# Nanobody substitutions against a Halomonas PEGA domain protein

The target was a PEGA domain-containing protein from Halomonas, possibly a single domain of it. Its site consisted of largely hydrophobic strands and nearby loops carrying two arginines.

Target sequence: MDQYLKVVFPTRRLVWIDGVAAAWTNRVFQVETGHHIVTLGPSMKNFEPDHFDLHVTGTLPTAPLIIEFTRRDTDA

Starting nanobody: QVQLVESGGGLVQSGDSLRLSCTASGRTSIIVSMGWYRQAPGKRRELVADIFNVGIKSYADSVKGRFTISRDNTKDTVYLQMNSLKPEDTAVYYCNAGDYSGRIQYWGKGTQVTVSS

The two are predicted to dock like this:
Amino acid sequence: MDQYLKVVFPTRRLVWIDGVAAAWTNRVFQVETGHHIVTLGPSMKNFEPDHFDLHVTGTLPTAPLIIEFTRRDTDA
Amino acid sequence: QVQLVESGGGLVQSGDSLRLSCTASGRTSIIVSMGWYRQAPGKRRELVADIFNVGIKSYADSVKGRFTISRDNTKDTVYLQMNSLKPEDTAVYYCNAGDYSGRIQYWGKGTQVTVSS
Repeated sequence: MDQYLKVVFPTRRLVWIDGVAAAWTNRVFQVETGHHIVTLGPSMKNFEPDHFDLHVTGTLPTAPLIIEFTRRDTDA
Repeated sequence: QVQLVESGGGLVQSGDSLRLSCTASGRTSIIVSMGWYRQAPGKRRELVADIFNVGIKSYADSVKGRFTISRDNTKDTVYLQMNSLKPEDTAVYYCNAGDYSGRIQYWGKGTQVTVSS
């Protein structure tokens, strides 16, 4: 069953879902119902939290699950 | 290097359908997503639809239910089926591809879609 997710971040970047690059930030996209691990990538760790561990259910195209990564300043 | 070539644009009447195609060539193995943007005169370029290699699709709210993105079995060609076209859909439609780094975008030259009332 399809669910709807939106991952918010100040800039456009790849959204990694269950270890696979699968979406862009700031857009509503479809995922399967169930458990998903969501992050903005294995590299360039200028975001927090490190990942979301989600159970995605009960969403609609007009009422997606919205999660937000915030940008952090890295001491790079 | 990736090249994108669009086709299928034209002049149609309100309520008509069109199907756009975009074919990628070159180093297509670096592509993670393909899709369509459009730009009307005096407006910003906006997302219409995109599709990722894993099959996840996105649509702009203004086209949901009317437009469908799809691709062929090779994943090098994407299509945009545009139904129930409105004058507001008039724009240059650009094919876009994003790479696996997330940092590089490739753009086609665009194809004009004109919808008369």

All structures and outcomes here were computed, and none was checked by experiment. Numbering runs sequentially along each chain, without an antibody scheme.

Initially, the binder's CDR2 loop laid Phe52, Val54 and Ile56 against the strands. Its Asp50 and framework residues Tyr37 and Leu47 met target Arg27, while Ser33 in CDR1 reached target Trp24 and Gln105 in CDR3 reached target Arg12. Each trial changed the running best binder, and only improvements were carried forward.

Trial 1. Serine 33 to threonine was paired with asparagine 96 to glutamine in CDR3. Ser33 had hydrogen-bonded to target Trp24, and Asn96 had grazed target Arg12. The variant was predicted to perform worse than the running best. It could not be placed reliably, perhaps because one of the larger side chains crowded the site.

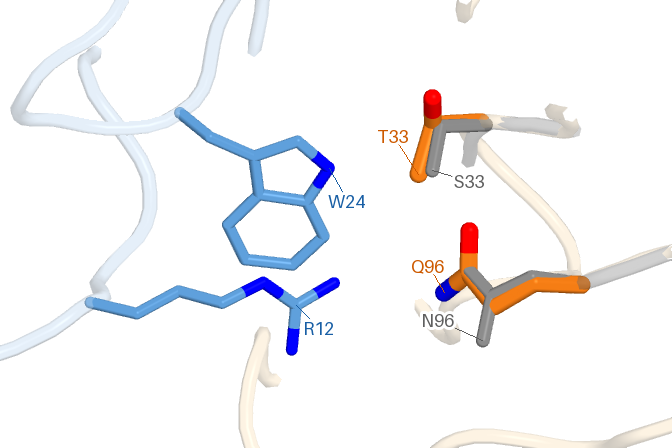
Serine 33 to threonine and asparagine 96 to glutamine on the earlier pose, with old side chains gray, new ones orange, and target Arg12 and Trp24 blue. Only one of the repeated predictions is pictured each time, with dashes for its possible hydrogen bonds; a bond that most other predictions lack is treated as absent in the text.

Trial 2. Isoleucine 56 to leucine came with serine 101 to phenylalanine in CDR3. Ile56 had rested on target Ala22 and Phe29, and Ser101 had brushed target Leu14. In predicted binding, this was a step backward. No dependable pose emerged to distinguish the effect of altered branching from that of a bulky ring.

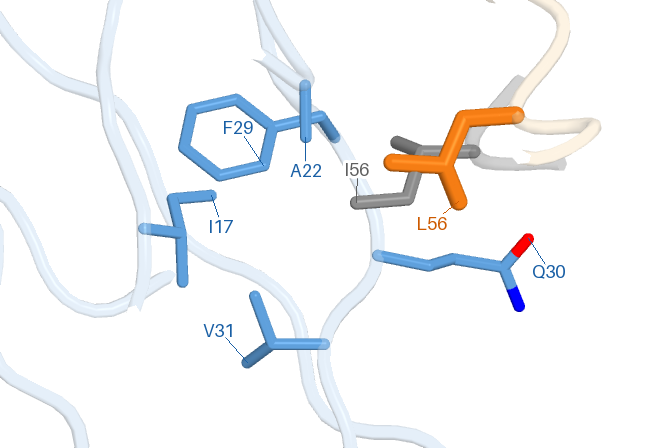
Isoleucine 56 to leucine, near target Ala22 and Phe29.

Trial 3. CDR3 received asparagine 96 to serine and tyrosine 100 to phenylalanine. The old residues had lightly touched target Arg12 and Leu14, respectively. The target was expected to find this variant a looser partner. Its placement was uncertain, and such faint original contacts did not explain the loss.

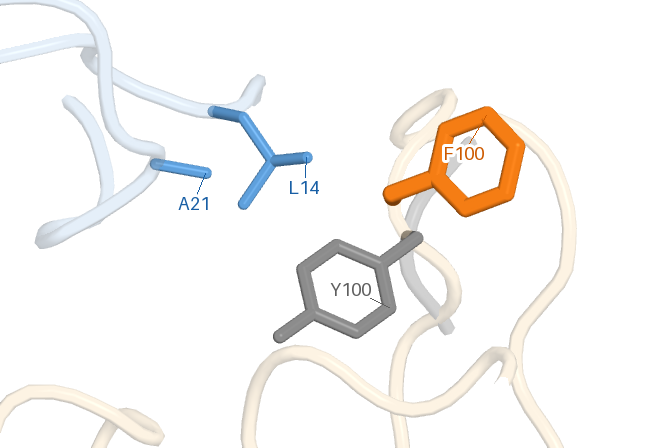
Tyrosine 100 to phenylalanine, near target Leu14 and Ala21.

Trial 4. Phenylalanine 52 to tyrosine accompanied valine 54 to lysine. Phe52 had covered target Leu14, Ala21, Ala22, Ala23 and Trp24, with Val54 against target Val20 and Ala22. The pair produced weaker predicted binding, with no trustworthy pose. A hydroxyl or a charge may have been costly to bury on this nonpolar patch.

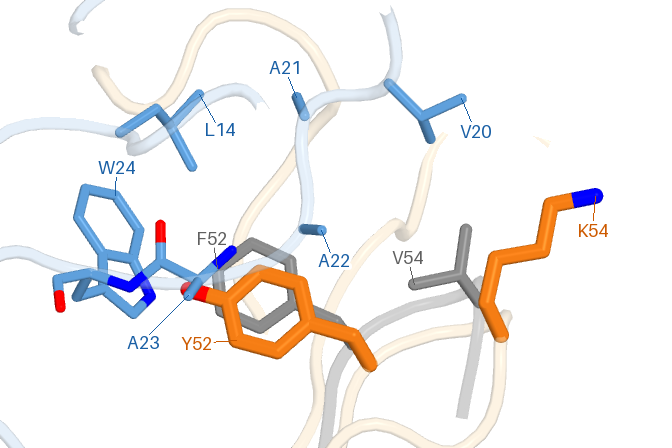
Phenylalanine 52 to tyrosine and valine 54 to lysine, near target Leu14, Ala22 and Trp24.

Trial 5. Isoleucine 56 to threonine was combined with glutamine 105 to glutamate. Ile56 had lain against target Ala22 and Phe29, and Gln105 against target Arg12. The modelled interaction gained greatly in strength, and both substitutions were kept. Thr56 preserved the packing and added a hydrogen bond to the backbone of target Ala22, while Glu105 added a salt bridge to Arg12. Either could have helped, since each supplied a polar bond with little change in shape.

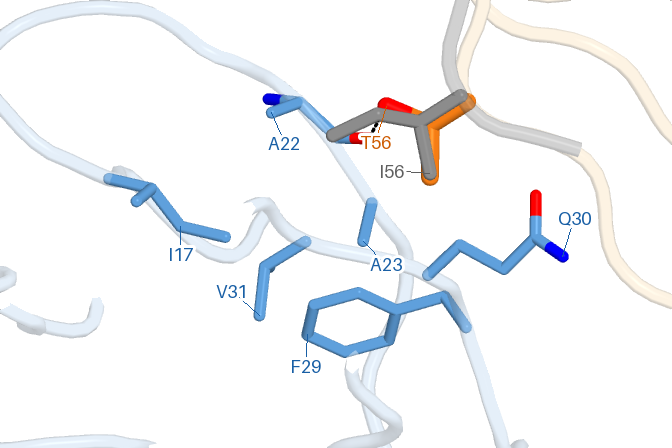
Isoleucine 56 to threonine, near target Ala22 and Phe29.

Trial 6. Valine 54 to asparagine joined the reversal of threonine 56 to isoleucine. Both old residues had contacted target Ala22, with Thr56 also bonding to its backbone and touching target Phe29. The variant was predicted to perform far worse than the running best. No clear pose was found, plausibly because a hydrogen bond donor was removed and a hydrophobic contact turned polar.

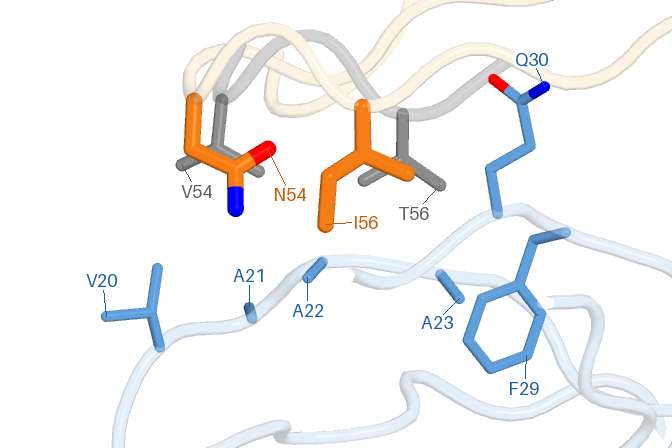
Threonine 56 to isoleucine and valine 54 to asparagine, near target Ala22 and Phe29.

Trial 7. CDR3 took glycine 98 to aspartate and glycine 102 to threonine. Both glycines had skimmed target Trp24, and Gly102 also target Leu14. In computed binding, this was a large step backward. Asp98 formed a salt bridge with target Arg12 and leaned on Trp24, but Thr102 found no lasting contact and binder Glu105 lost its packing against Arg12. The loop may have needed glycine's flexibility or small size.

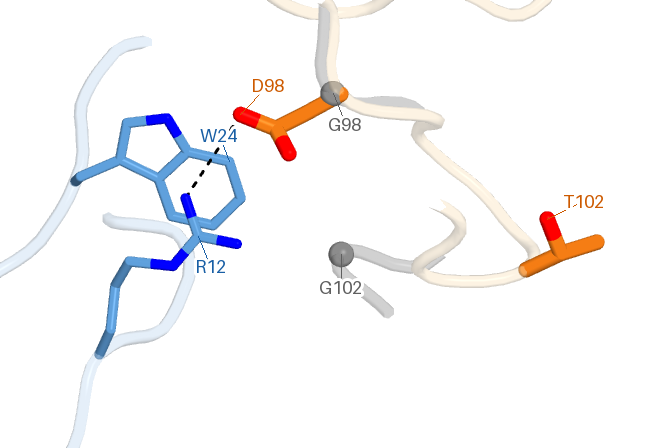
Glycine 102 to threonine and glycine 98 to aspartate, near target Arg12 and Trp24, with the old binder laid onto the new pose.

Trial 8. Aspartate 50 to proline came with aspartate 99 to serine in CDR3. Asp50 had formed a salt bridge with target Arg27, and Asp99 had grazed target Leu14 and Trp24. The target was predicted to find this a much looser partner, and the pose was unresolved. Proline could not supply the lost charge and may also have distorted the backbone.

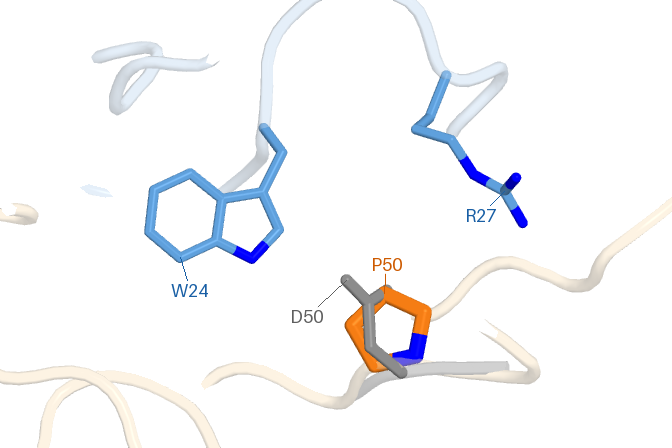
Aspartate 50 to proline, near target Trp24 and Arg27.

Trial 9. Aspartate 50 to glutamine was tried with glycine 98 to tryptophan. Asp50 had paired with target Arg27, while Gly98 had scarcely reached target Trp24. The result was far weaker predicted binding, without a reliable placement. Losing the salt bridge, inserting a large ring, or both could have been responsible.

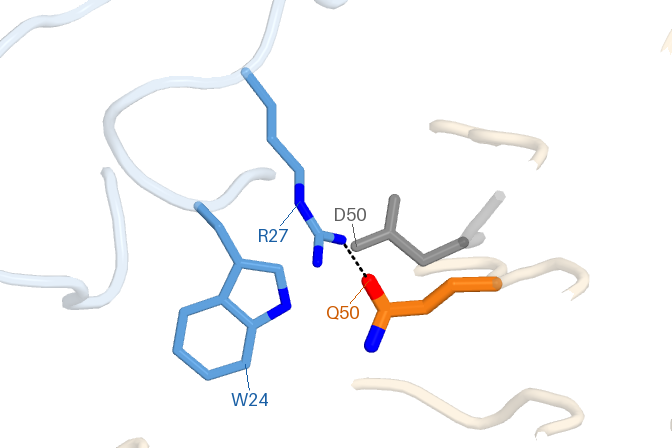
Aspartate 50 to glutamine, near target Trp24 and Arg27.

Trial 10. Serine 33 to lysine accompanied serine 58 to glycine in CDR2. The serines had hydrogen-bonded to target Trp24 and the backbone of target Val28, respectively. The modelled interaction lost much of its strength, and no convincing pose remained. Lysine may have been too long, or glycine may have loosened CDR2.

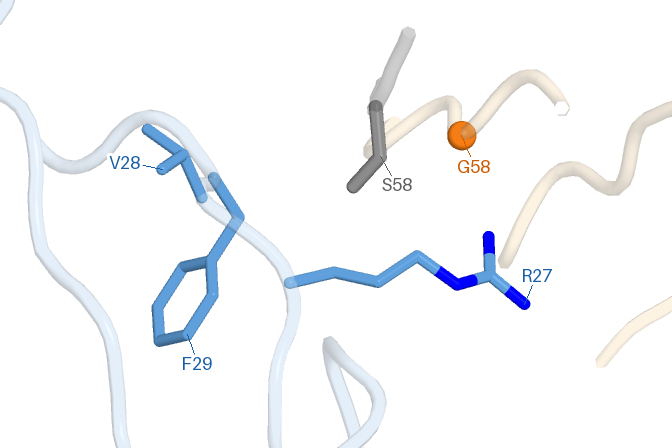
Serine 58 to glycine, near target Arg27, Val28 and Phe29.

Trial 11. Threonine 56 to isoleucine was paired with glycine 98 to asparagine. Thr56 had bonded to the backbone of target Ala22, and Gly98 had brushed target Trp24. The variant was predicted to perform far worse than the running best. Ile56 made only glancing contacts. Asn98 hydrogen-bonded to target Arg12 and pressed on Trp24, but binder Ser33 and Ser58 lost their hydrogen bonds and Glu105 its packing, suggesting a shifted interface.

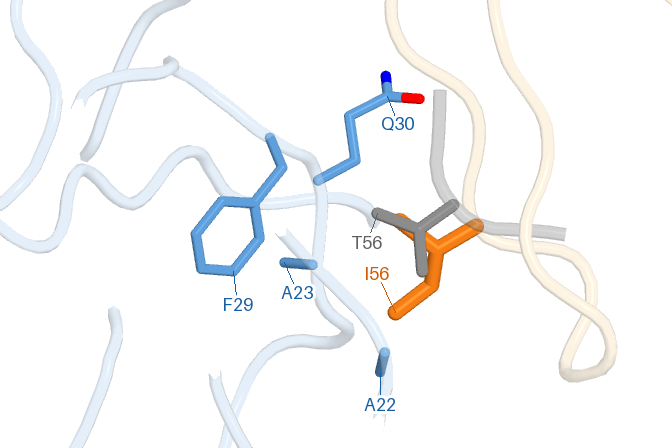
Threonine 56 to isoleucine, near target Ala22, Phe29 and Gln30.

Trial 12. Valine 32 to isoleucine in CDR1 came with serine 58 to alanine. Val32 had skimmed target Leu14, Ala21 and Trp24, and Ser58 had bonded to the backbone of target Val28. In predicted binding, this was an improvement, and both were carried forward. Ile32 stayed peripheral, while Ala58 settled against target Arg27 and Phe29. A methyl group may have suited that spot better than a hydroxyl, though its effect was not isolated.

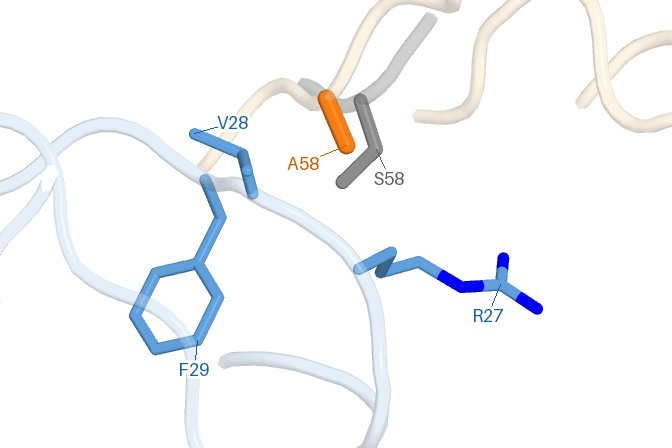
Serine 58 to alanine, near target Arg27, Val28 and Phe29.

Trial 13. Serine 33 to aspartate joined aspartate 99 to methionine. Ser33 had bonded to and rested on target Trp24, which Asp99 only grazed. The target was expected to find this an essentially unchanged partner, so neither was kept. Both new residues reproduced the old contacts. Binder Ile32 gained packing against target Leu14, perhaps offsetting what Ala58 and Glu105 lost against the target's arginines.

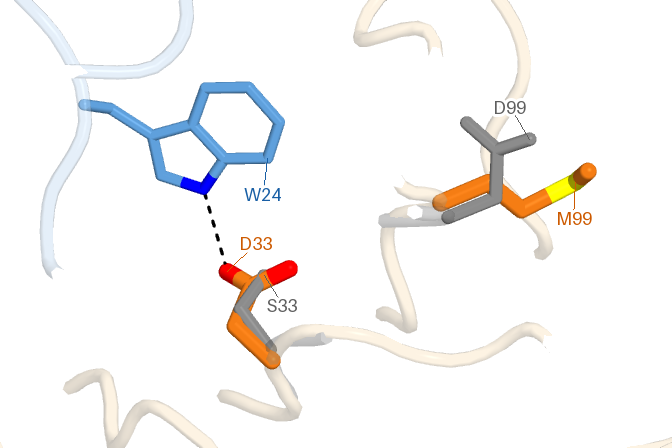
Serine 33 to aspartate and aspartate 99 to methionine, near target Trp24.

Trial 14. Aspartate 50 to serine was combined with alanine 58 to serine. Asp50 had paired with target Arg27, and Ala58 had lain against Arg27 and target Phe29. This produced far weaker computed binding. Ser58 regained its backbone bond to target Val28, but Ser50 held no stable contact. The missing salt bridge probably mattered, since earlier running bests had accommodated Ser58.

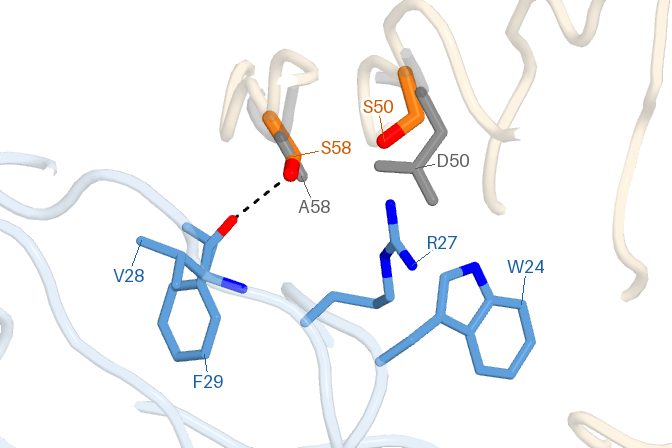
Alanine 58 to serine and aspartate 50 to serine, near target Arg27, Val28 and Phe29.

Trial 15. Tyrosine 59 to leucine in CDR2 accompanied serine 101 to threonine. The old residues had just reached target Val28 and Leu14, respectively. The modelled interaction gained strength, making this the running best. The new side chains touched the same partners just as lightly, so the contacts left the gain unexplained.

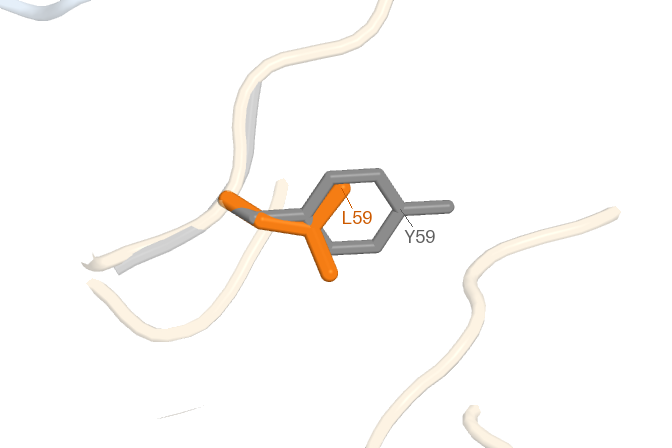
Tyrosine 59 to leucine, with no target residue close enough to draw.

Trial 16. Leucine 59 to tyrosine came with glycine 98 to asparagine. Leu59 had brushed target Val28, and Gly98 target Trp24. The variant was predicted to perform worse than the running best. Tyr59 made no steady contact. Asn98 again engaged target Arg12 and Trp24, while binder Ser33 lost Trp24 and Ala58 lost target Phe29. Asn98 may have competed with Ser33, although the reversal at 59 could also have contributed.

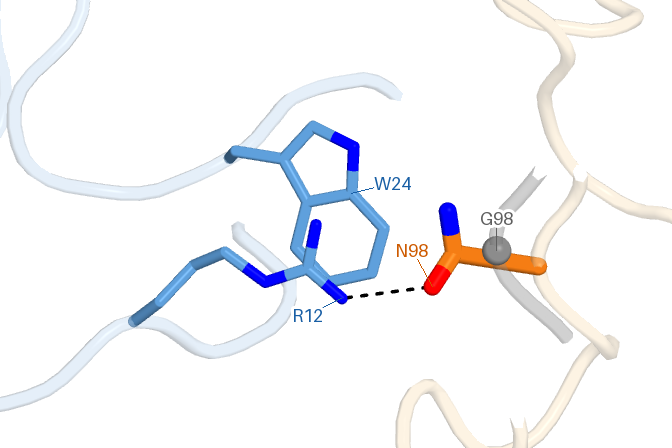
Glycine 98 to asparagine, near target Arg12 and Trp24.

Trial 17. Phenylalanine 52 to leucine was paired with valine 54 to serine. Phe52 had spanned target Leu14, Ala21, Ala22, Ala23 and Trp24, and Val54 had rested on target Ala22. In predicted binding, this was a large step backward from the running best. The variant could not be positioned with any certainty, perhaps because the two smaller side chains, one of them polar, covered too little of the hydrophobic patch.

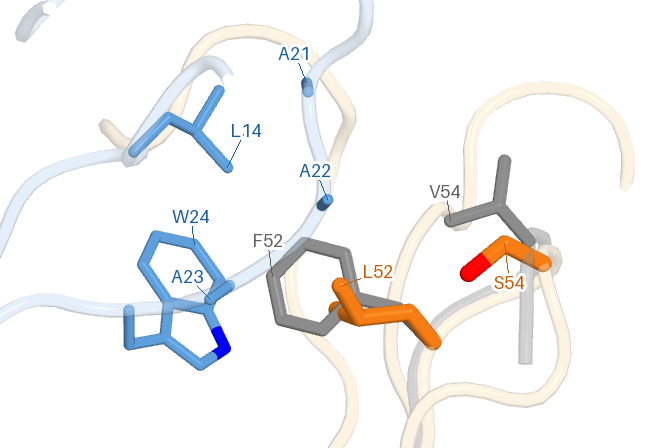
Phenylalanine 52 to leucine and valine 54 to serine on the earlier pose, near target Leu14, Ala22 and Trp24.

The overall best design came from trial 15 and carried Ile32, Thr56, Ala58, Leu59, Thr101 and Glu105. It was predicted to bind far better than the start, with a confidently modelled interface.

Final sequence: QVQLVESGGGLVQSGDSLRLSCTASGRTSIIISMGWYRQAPGKRRELVADIFNVGTKALADSVKGRFTISRDNTKDTVYLQMNSLKPEDTAVYYCNAGDYTGRIEYWGKGTQVTVSS

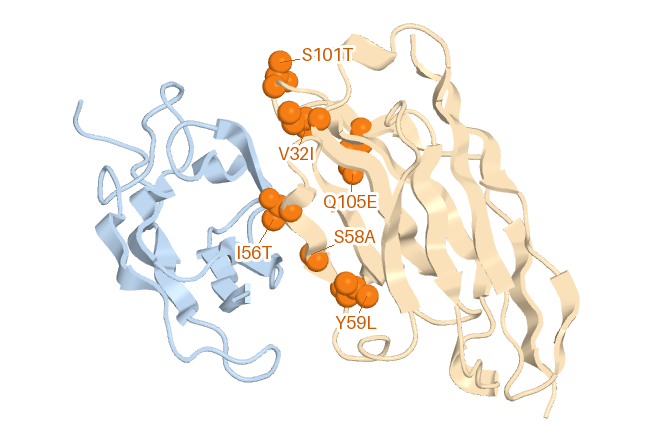
The whole final complex, with the target pale blue, the binder pale orange and side chains that differ from the start as orange spheres.

The predictions favored a binder that covered the target's hydrophobic strands with Phe52 and Val54 and gave each arginine an acid: Asp50 for target Arg27, supported by Tyr37 and Leu47, and Glu105 for target Arg12. They also favored small, well-fitted side chains: threonine at 56 to pack and bond to the backbone of target Ala22, alanine at 58 against target Phe29, and serine or aspartate at 33 for target Trp24. Backbone hydrogen bonds from binder Lys57 to target Gln30 and binder Gly102 to target Arg12, plus binder Lys64 against target Pro61, completed the interface.

Because substitutions came in pairs, the warnings are tentative. The predictions disfavored removing the charge at 50, replacing Phe52 while making 54 polar, and adding a side chain at Gly98, where new contacts repeatedly coincided with the loss of established ones.